Scientist: The target is a MarR family winged helix-turn-helix transcriptional regulator from Beijerinckiaceae: MTRNKQEAVRGDAAPRQRPKQPLFVPPVTISNETFWVDGRDDWLRETLYLMVLCLNQLHTFREAFGRAMDLTSPQFAVLMGTAYTQGVEGVSIGTLATHVHLAPTHVTTEVGRLIRLGLLQKRPNNEDRRSVLVRLSPQGEKAIRAVVPLVRSVNDQLFDSVTRDELQSILQFFRRFATNSEIALTRINSTKRPAKRRSAKTPD

The starting antibody Fv is: VH: EVQLVQSGAEVKKPGASVKVSCKASGYTNIVFFIYWVRQAPGQGLEWIGEILPFDSKTNFNEKFKSRATLTVDTSTSTAYLELSSLRSEDTAVYYCARVLFIFYWGQGTLVTVSS VL: DIQMTQSPSSLSASVGDRVTITCKASQNIDNSLAWFQQKPGKAPKGLIRSASSLVSGVPSRFSGSGSGTDFTLTISSLQPEDFATYYCQQVSTDSDTFGQGTKVEIK

Computed backbone of the complex, before any changes:
């Protein structure tokens, strides 16, 4: 899909073209030939650039939702994550961290801040008395009810003309991509220090 | 910094209506409820109701529900309390406040109801 | 509705005294309680959120404690500017409720 032809075929072409340089044909960046068109993986490359663009836009929206509540983006993510995972009894730090894709220590810090702000509360864990559960306080519930109309208005625009089947396919793609990315990261050279634990623990 | 600036004092007769304004200046967050609270002379604080500016959803103290109207003009960042069928016991200082975990109060508006 | 009962209704104290004000909820509100200070002719000012979390800019001589139904505001060393009426407020429901207030006067 690389455009290597000049606009010389327009009927309004300028004077003679300069001599053409040899066309650089980038090597393909994937081995699966089903993603190639005419020996090129331009379609895959475009997909990757669009994914980066869309990820940056999603970060911008999360920051904007946080600012609307006078919260940082991680605080907003943890507050919303608690709302959707707490159930009746509350949610553990570990489960919450898995849901919002933040390190457990980072989640612990943000939970502490949200408790001091009065948006979250600790609850006893009836199944493990040495740990605590986290849930929305009454003020946290009110905050969620206040922000959801804004979130809904943005999502209605973002998903305009998106079909249910398209969204379901995208969900399955991201689940597979997330799993594959963990494996792919282990193939990239490790950090500056020995990663014995990380190398031994990395799953396929 | 957010400031809530209220309209000036009002003198009304029984049976009239009053409309108190509350303008947010500085940074305006549309996802914070605006509270209305009053304080009669020598008395404590009494909650009137609240409004969410984004969708104008309201909750009221049942005592005021039939006489109070809460509105917001988002283009001017101004909330309004209208109280109708005024009585002498409605004489009070009326406050607006932003609720949740942030405590910003307006300066108050004295409403005096007298014949 | 949740009723909030403050005590005492008033007290007299000297500069430097330790002052304690209590607030009792008619039912469990966990830590969903705020404390406010109000000086004559002025709007209320937030002091404490979540029963014990000090609002930014509030002097450290103010502290709050308690959970469930029994709550305490403490001023460790009363200052001349602390003469005011103090209110608790429950924030556990959509129909907020204030205590009756505690007036702190200088001896």
């Amino acid at each position: 899909m690389t455009r290597n032809k000049q606009e010389a075929v327009r009927g309004d072409a300028a004077p003679r073209q300069r001599p053409k340089q040899p066309l650089f044909v980038p090597p393909v960046t994937i081995s699966n030939e089903t993603f190639w068109v005419d020996g090129r993986d331009d379609w895959l490359r475009e997909t990757l650039y669009l994914m980066v663009l869309c990820l940056n836009q999603l970060h911008t929206f999360r920051e904007a939702f946080g600012r609307a509540m006078d919260l940082t983006s991680p605080q907003f993510a943890v507050l919303m994550g608690t709302a959707y995972t707490q159930g009746v009894e509350g949610v553990s730090i570990g489960t919450l961290a898995t849901h919002v894709h933040l390190a457990p220590t980072h989640v612990t810090t943000e939970v502490g801040r949200l408790i001091r702000l009065g948006l979250l509360q600790k609850r006893p864990n009836n199944e493990d008395r040495r740990s605590v559960l986290v849930r929305l306080s009454p003020q946290g519930e009110k905050a969620i009810r206040a922000v959801v109309p804004l979130v809904r208005s943005v999502n209605d625009q973002l998903f305009d003309s998106v079909t249910r089947d398209e969204l379901q396919s995208i969900l399955q793609f991201f689940r597979r991509f997330a799993t594959n990315s963990e494996i792919a990261l282990t193939r990239i050279n490790s950090t500056k220090r020995p990663a014995k634990r990380r190398s031994a623990k990395t799953p396929d | 910094e957010v400031q809530l600036v209220q309209s000036g004092a009002e003198v009304k007769k029984p049976g009239a209506s009053v409309k108190v304004s509350c303008k947010a200046s500085g940074y305006t967050n549309i996802v914070f409820f605006i509270y209305w609270v009053r304080q009669a002379p020598g008395q404590g604080l009494e909650w009137i109701g609240e409004i969410l500016p984004f969708d104008s959803k309201t909750n009221f103290n049942e005592k005021f529900k039939s006489r109070a109207t809460l509105t917001v003009d988002t283009s001017t960042s101004t909330a309004y309390l209208e109280l109708s069928s005024l009585r002498s016991e409605d004489t009070a200082v009326y406050y607006c406040a932003r609720v949740l975990f942030i405590f910003y109060w307006g300066q108050g508006t004295l409403v005096t109801v007298s014949s | 509705d949740i009723q909030m009962t403050q005590s005492p209704s008033s007290l007299s104290a000297s500069v430097g005294d330790r002052v304690t004000i209590t607030c009792k909820a008619s039912q469990n509100i966990d830590n969903s309680l705020a404390w406010f200070q109000q000086k004559p002719g002025k709007a209320p000012k937030g002091l404490i959120r979540s029963a014990s979390s000090l609002v930014s800019g509030v002097p450290s001589r103010f502290s709050g404690s308690g959970s469930g139904t029994d709550f305490t505001l403490t001023i460790s060393s009363l200052q001349p500017e602390d003469f005011a009426t103090y209110y608790c407020q429950q924030v556990s429901t959509d129909s907020d409720t204030f205590g009756q207030g505690t007036k702190v006067e200088i001896k």

Colleague: Every structure and binding verdict here comes from computation, not from experimental measurement.

Scientist: Numbering each chain sequentially, what does heavy-chain F101W+I102R do in CDR-H3?

Colleague: By the model, it is more likely to bind, and it becomes the current lead. Trp101 keeps phenylalanine's contacts with target Leu117 and Leu119, adds Met69 and Ala143, and hydrogen-bonds to the Met69 backbone. Where Ile102 only rests against target Asp70, arginine forms a salt bridge and a backbone hydrogen bond. Fuller packing, charge pairing or both may help.

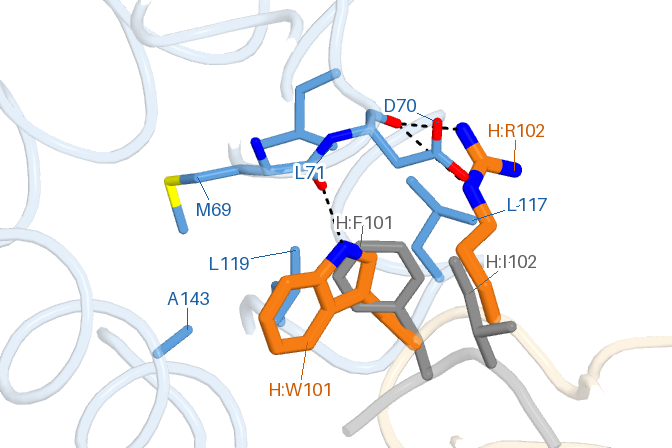
Heavy-chain F101W+I102R near target Met69, Asp70, Leu117 and Leu119, with old side chains gray, new ones orange and target residues blue. Only one of the repeated predictions is pictured each time, with dashes for its possible hydrogen bonds; the discussion ignores those that don't recur across predictions.

Scientist: What about adding heavy-chain N29W+Y104R?

Colleague: The model finds binding more likely, so both changes join the current lead. Asn29 in CDR-H1 and Tyr104 in CDR-H3 only graze the target, and neither replacement makes a lasting contact. Heavy-chain Thr28 now meets target Ala68, but other contacts disappear, leaving the gain unexplained.

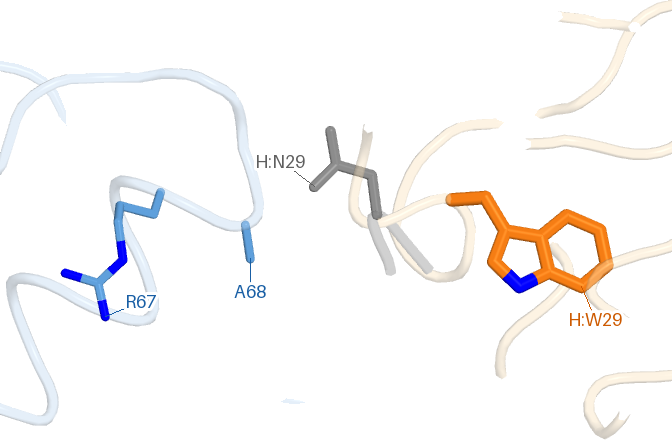
Heavy-chain N29W beside target Arg67 and Ala68.

Scientist: And heavy-chain L100N + light-chain D30N?

Colleague: It is about as likely to bind in the model, so the current lead stays. Asn100 largely gives up leucine's packing against target Gln139 and Lys142. Neutral Asn30 trades a salt bridge with target Arg135 for contact with Gln121. A backbone hydrogen bond from light-chain Val91 to target Gln139 may compensate.

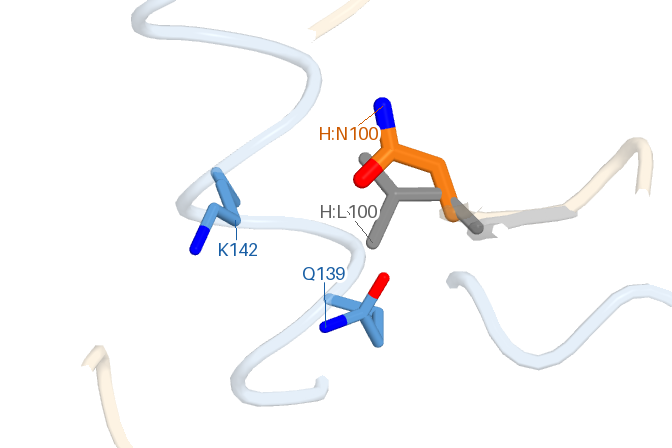
Heavy-chain L100N beside target Gln139 and Lys142.

Scientist: How does heavy-chain L52V + light-chain R49G fare?

Colleague: Binding is predicted to be less likely. Val52 in CDR-H2 still touches target Ala146, but glycine removes the framework arginine's contacts with target Arg116 and Leu117. Light-chain Asp94 also loses its salt bridges to target Lys142 and Arg145. These light-chain losses could explain the decline, though neither change is tested alone.

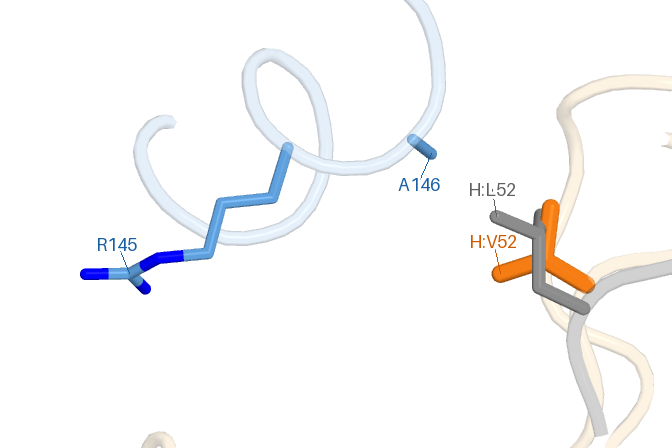
Heavy-chain L52V near target Arg145 and Ala146.

Scientist: What happens with heavy-chain E50Q+W101M?

Colleague: The model rates it less likely to bind than the current lead. Gln50 reduces a salt bridge with target Lys142 to a hydrogen bond. Met101 still reaches target Leu117 and Leu119 and adds Leu71, but loses Met69 and Ala143. Either loss could matter.

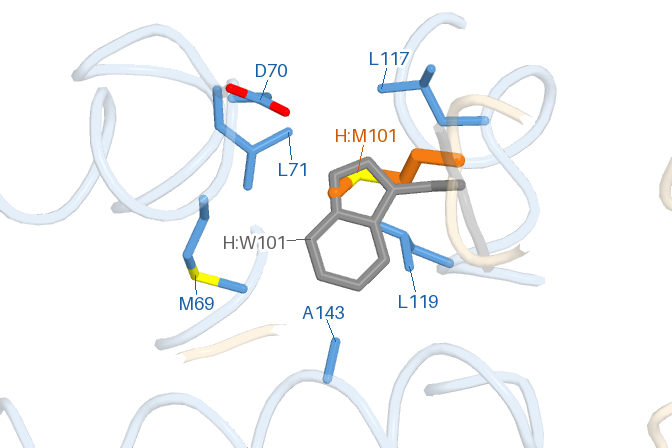
Heavy-chain W101M among target Met69, Leu71, Leu117, Leu119 and Ala143.

Scientist: And heavy-chain R102K + light-chain S32N?

Colleague: The modelled likelihood of binding is essentially unchanged, and neither change is kept. Lys102 touches target Asp70 without arginine's salt bridge or hydrogen bond, but heavy-chain Arg98 takes up the charge pairing, perhaps covering the loss. In CDR-L1, Asn32 settles against target Pro138, while neighboring Asn31 loses its hydrogen bond to target Gln121.

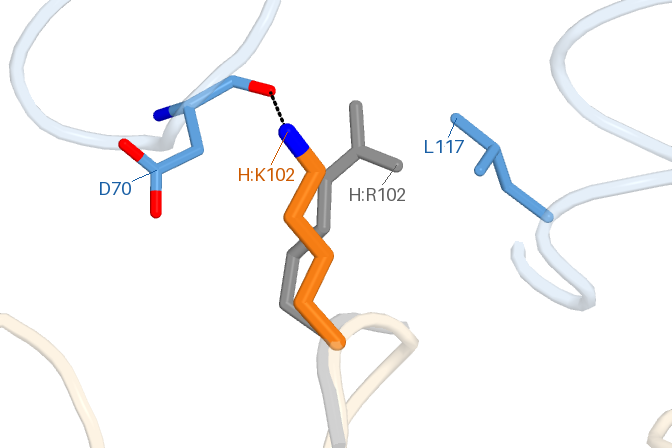
Heavy-chain R102K near target Asp70 and Leu117.

Scientist: What comes of heavy-chain L100T+W101P?

Colleague: This variant is far less likely to bind, by the model. Thr100 swaps leucine's packing for a hydrogen bond to target Gln139. Pro101 touches target Asp70 but abandons the nonpolar patch of Met69, Leu117, Leu119 and Ala143. Proline is probably too compact to cover it and may also distort the loop.

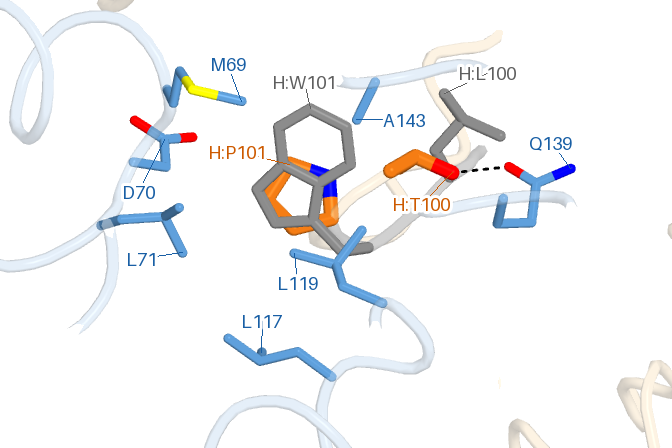
Heavy-chain L100T+W101P with target Met69, Asp70, Leu117, Leu119 and Gln139.

Scientist: How about heavy-chain V31W + light-chain V91Y?

Colleague: The model makes binding far less likely. In the current lead, Val31 fits against target Ala68, Val147 and Leu150, and Val91 against target Gln139. Bulky aromatics may not fit there, but the variant has no reliable predicted placement, so crowding is a guess.

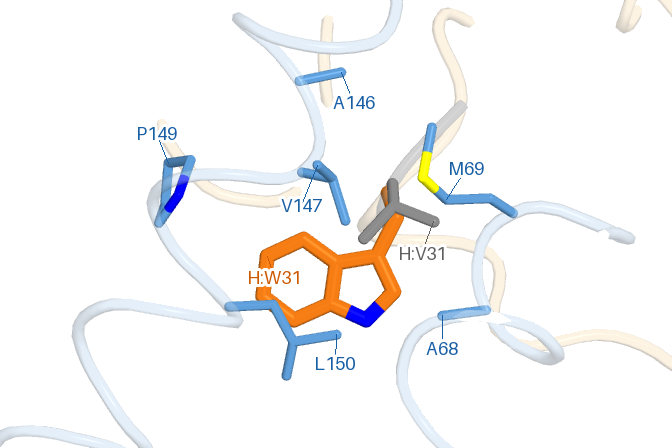
Heavy-chain V31W near target Ala68, Val147 and Leu150.

Scientist: And heavy-chain F33R+R102F?

Colleague: It too is predicted to be far less likely to bind. It removes the ring lying against target Lys142 and Ala146, along with the arginine paired with target Asp70. A positive charge beside that lysine could be unfavorable, but the complex is too uncertain to show new contacts.

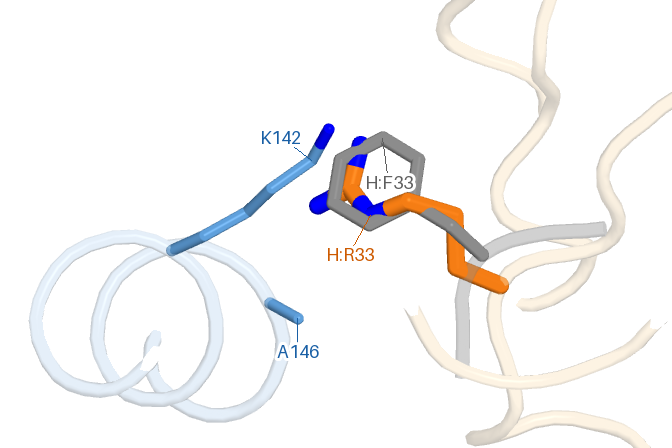
Heavy-chain F33R laid onto the earlier design's pose, beside target Lys142 and Ala146.

Scientist: What does heavy-chain W101K + light-chain V91T do?

Colleague: Binding becomes far less likely, according to the model. Thr91 keeps valine's contact with target Gln139. Lys101 hydrogen-bonds to the target's Asp70 backbone and retains Leu117, but loses Met69, Leu119 and Ala143. Heavy-chain Arg102 also loses some contact with target Asp70. A charged side chain seems poorly suited to the nonpolar patch.

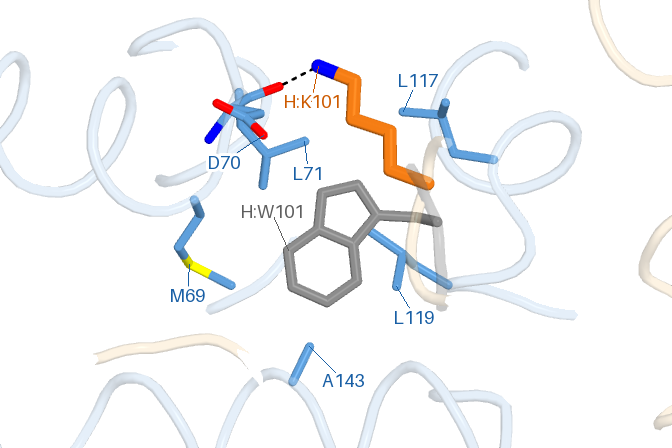
Heavy-chain W101K among target Met69, Asp70, Leu117 and Leu119.

Scientist: And heavy-chain R102S + light-chain R49Y?

Colleague: That pair is less likely to bind in the model. Short Ser102 loses hold of target Asp70, although heavy-chain Arg98 pairs with it instead. Tyr49 lies against target Leu117 and Gly118 but gives up arginine's packing and backbone hydrogen bond at target Arg116. Both positions may benefit from a long, flexible side chain.

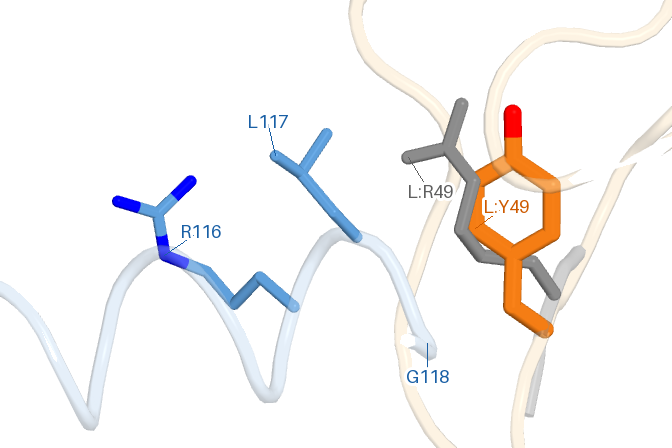
Light-chain R49Y beside target Arg116, Leu117 and Gly118.

Scientist: Where does heavy-chain F33S + light-chain S32L land?

Colleague: The model judges it far less likely to bind. Serine lacks the ring that covers target Lys142 and Ala146, while leucine adds bulk where Ser32 skims target Gln121 and Pro138. No trustworthy arrangement emerges, so the cause stays open.

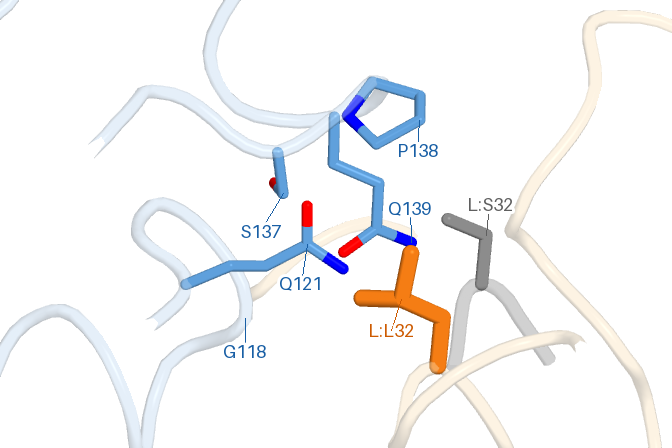
Light-chain S32L near target Gln121, Pro138 and Gln139.

Scientist: What about heavy-chain E50D+F54D in CDR-H2?

Colleague: The predicted chance of binding falls. The shorter Asp50 hardly reaches target Lys142, losing the salt bridge. Asp54 still touches target Pro149, but replaces phenylalanine's packing against Leu150 with a backbone hydrogen bond. That may be a poor trade on a nonpolar stretch of helix.

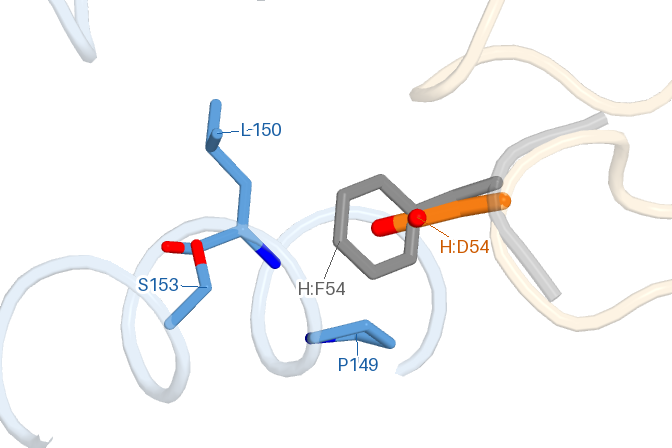
Heavy-chain F54D beside target Pro149, Leu150 and Ser153.

Scientist: And heavy-chain F32Y+W101P?

Colleague: By the model, it is less likely to bind. Tyr32 keeps the ring contact with target Met69 and adds hydrogen bonds along Ala68, Met69 and Asp70. Pro101, however, only brushes the surface that tryptophan covers, and heavy-chain Arg102 loses some contact with target Asp70. The new bonds apparently fall short of compensating.

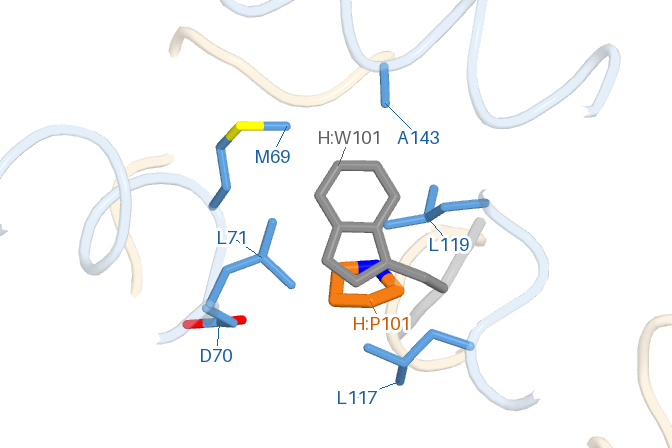
Heavy-chain W101P among target Met69, Asp70, Leu117 and Leu119.

Scientist: How does heavy-chain F32H+W101I fare?

Colleague: It comes out more likely to bind in the model and becomes the current lead. His32 stays against target Met69 and adds a hydrogen bond to the Ala68 backbone. Ile101 covers less than tryptophan and lacks its hydrogen bond, yet holds both target Met69 and Leu119. Heavy-chain Arg98 gains a salt bridge to target Asp70 as heavy-chain Arg102 loses its backbone bond there. Placement may matter more than size at 101, but neither change can take sole credit.

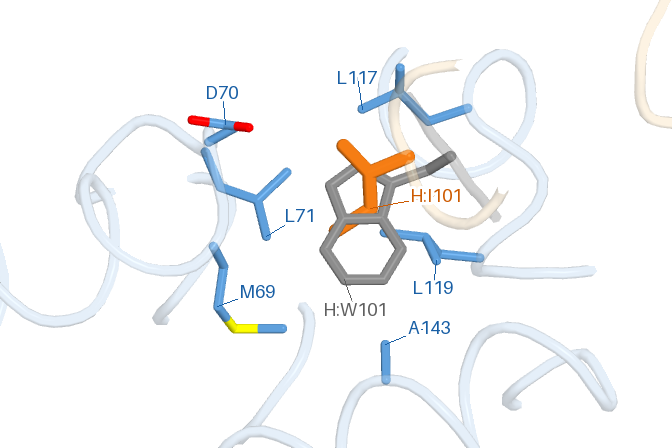
Heavy-chain W101I among target Met69, Leu117, Leu119 and Ala143.

Scientist: And heavy-chain F33W + light-chain D30A?

Colleague: Compared with the current lead, it is modelled as less likely to bind. Trp33 adds a hydrogen bond to the target's Lys142 backbone but loses Ala146. Ala30 cannot keep the salt bridge to target Arg135, and heavy-chain Ile101 slips off target Met69. The earlier light-chain D30N variant loses that bridge without a net penalty, so lost packing may matter more.

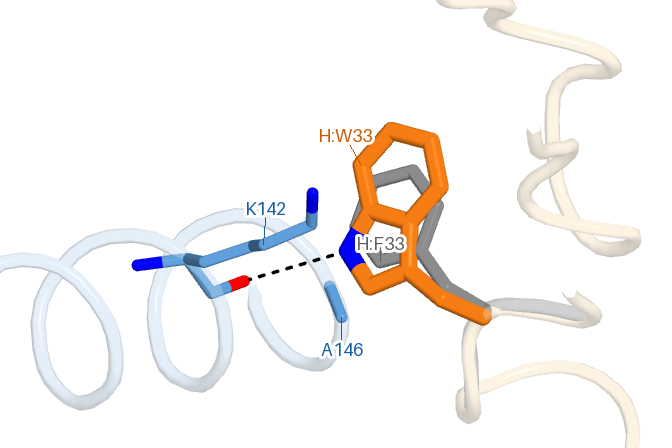
Heavy-chain F33W beside target Lys142 and Ala146.

Scientist: Which design is best overall?

Colleague: The one carrying heavy-chain N29W+F32H+F101I+I102R+Y104R. By the model it is far more likely to bind than the start, with moderate confidence in its interface. Its sequence is: VH: EVQLVQSGAEVKKPGASVKVSCKASGYTWIVHFIYWVRQAPGQGLEWIGEILPFDSKTNFNEKFKSRATLTVDTSTSTAYLELSSLRSEDTAVYYCARVLIRFRWGQGTLVTVSS VL: DIQMTQSPSSLSASVGDRVTITCKASQNIDNSLAWFQQKPGKAPKGLIRSASSLVSGVPSRFSGSGSGTDFTLTISSLQPEDFATYYCQQVSTDSDTFGQGTKVEIK

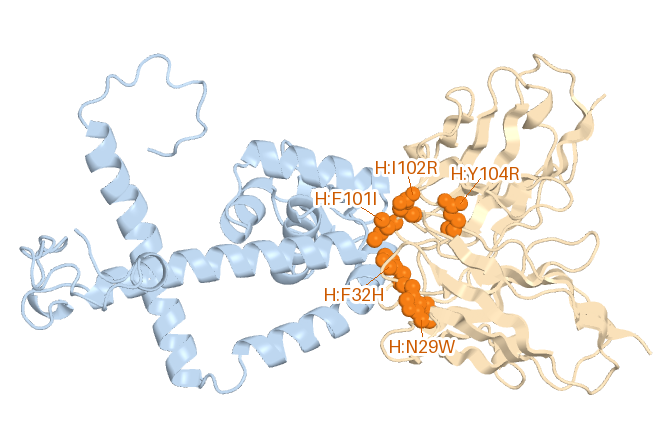
The whole final complex, with the target pale blue, the binder pale orange and side chains that differ from the start as orange spheres.

Scientist: What does this target want from a binder?

Colleague: Since the changes come in pairs, preferences at single positions are inferences. The predictions favor a nonpolar side chain at heavy-chain 101 that reaches both target Met69 and Leu119, with an arginine at heavy-chain 98 or 102 to pair with target Asp70. Heavy-chain His32 offers packing plus a backbone hydrogen bond nearby. Heavy-chain Val31, Phe33, Leu52 and Phe54 provide nonpolar cover for the target helix from Lys142 to Leu150.

Around that core, the predictions favor acids that reach target Lys142 and Arg145, as heavy-chain Glu50 and light-chain Asp94 do between them, and light-chain Arg49 against target Arg116 and Leu117. They disfavor variants that put proline or lysine at heavy-chain 101, replace heavy-chain Phe33, shorten or neutralize heavy-chain Glu50, or place large aromatics at both heavy-chain 31 and light-chain 91. Extra hydrogen bonds look like an unreliable substitute for lost nonpolar packing.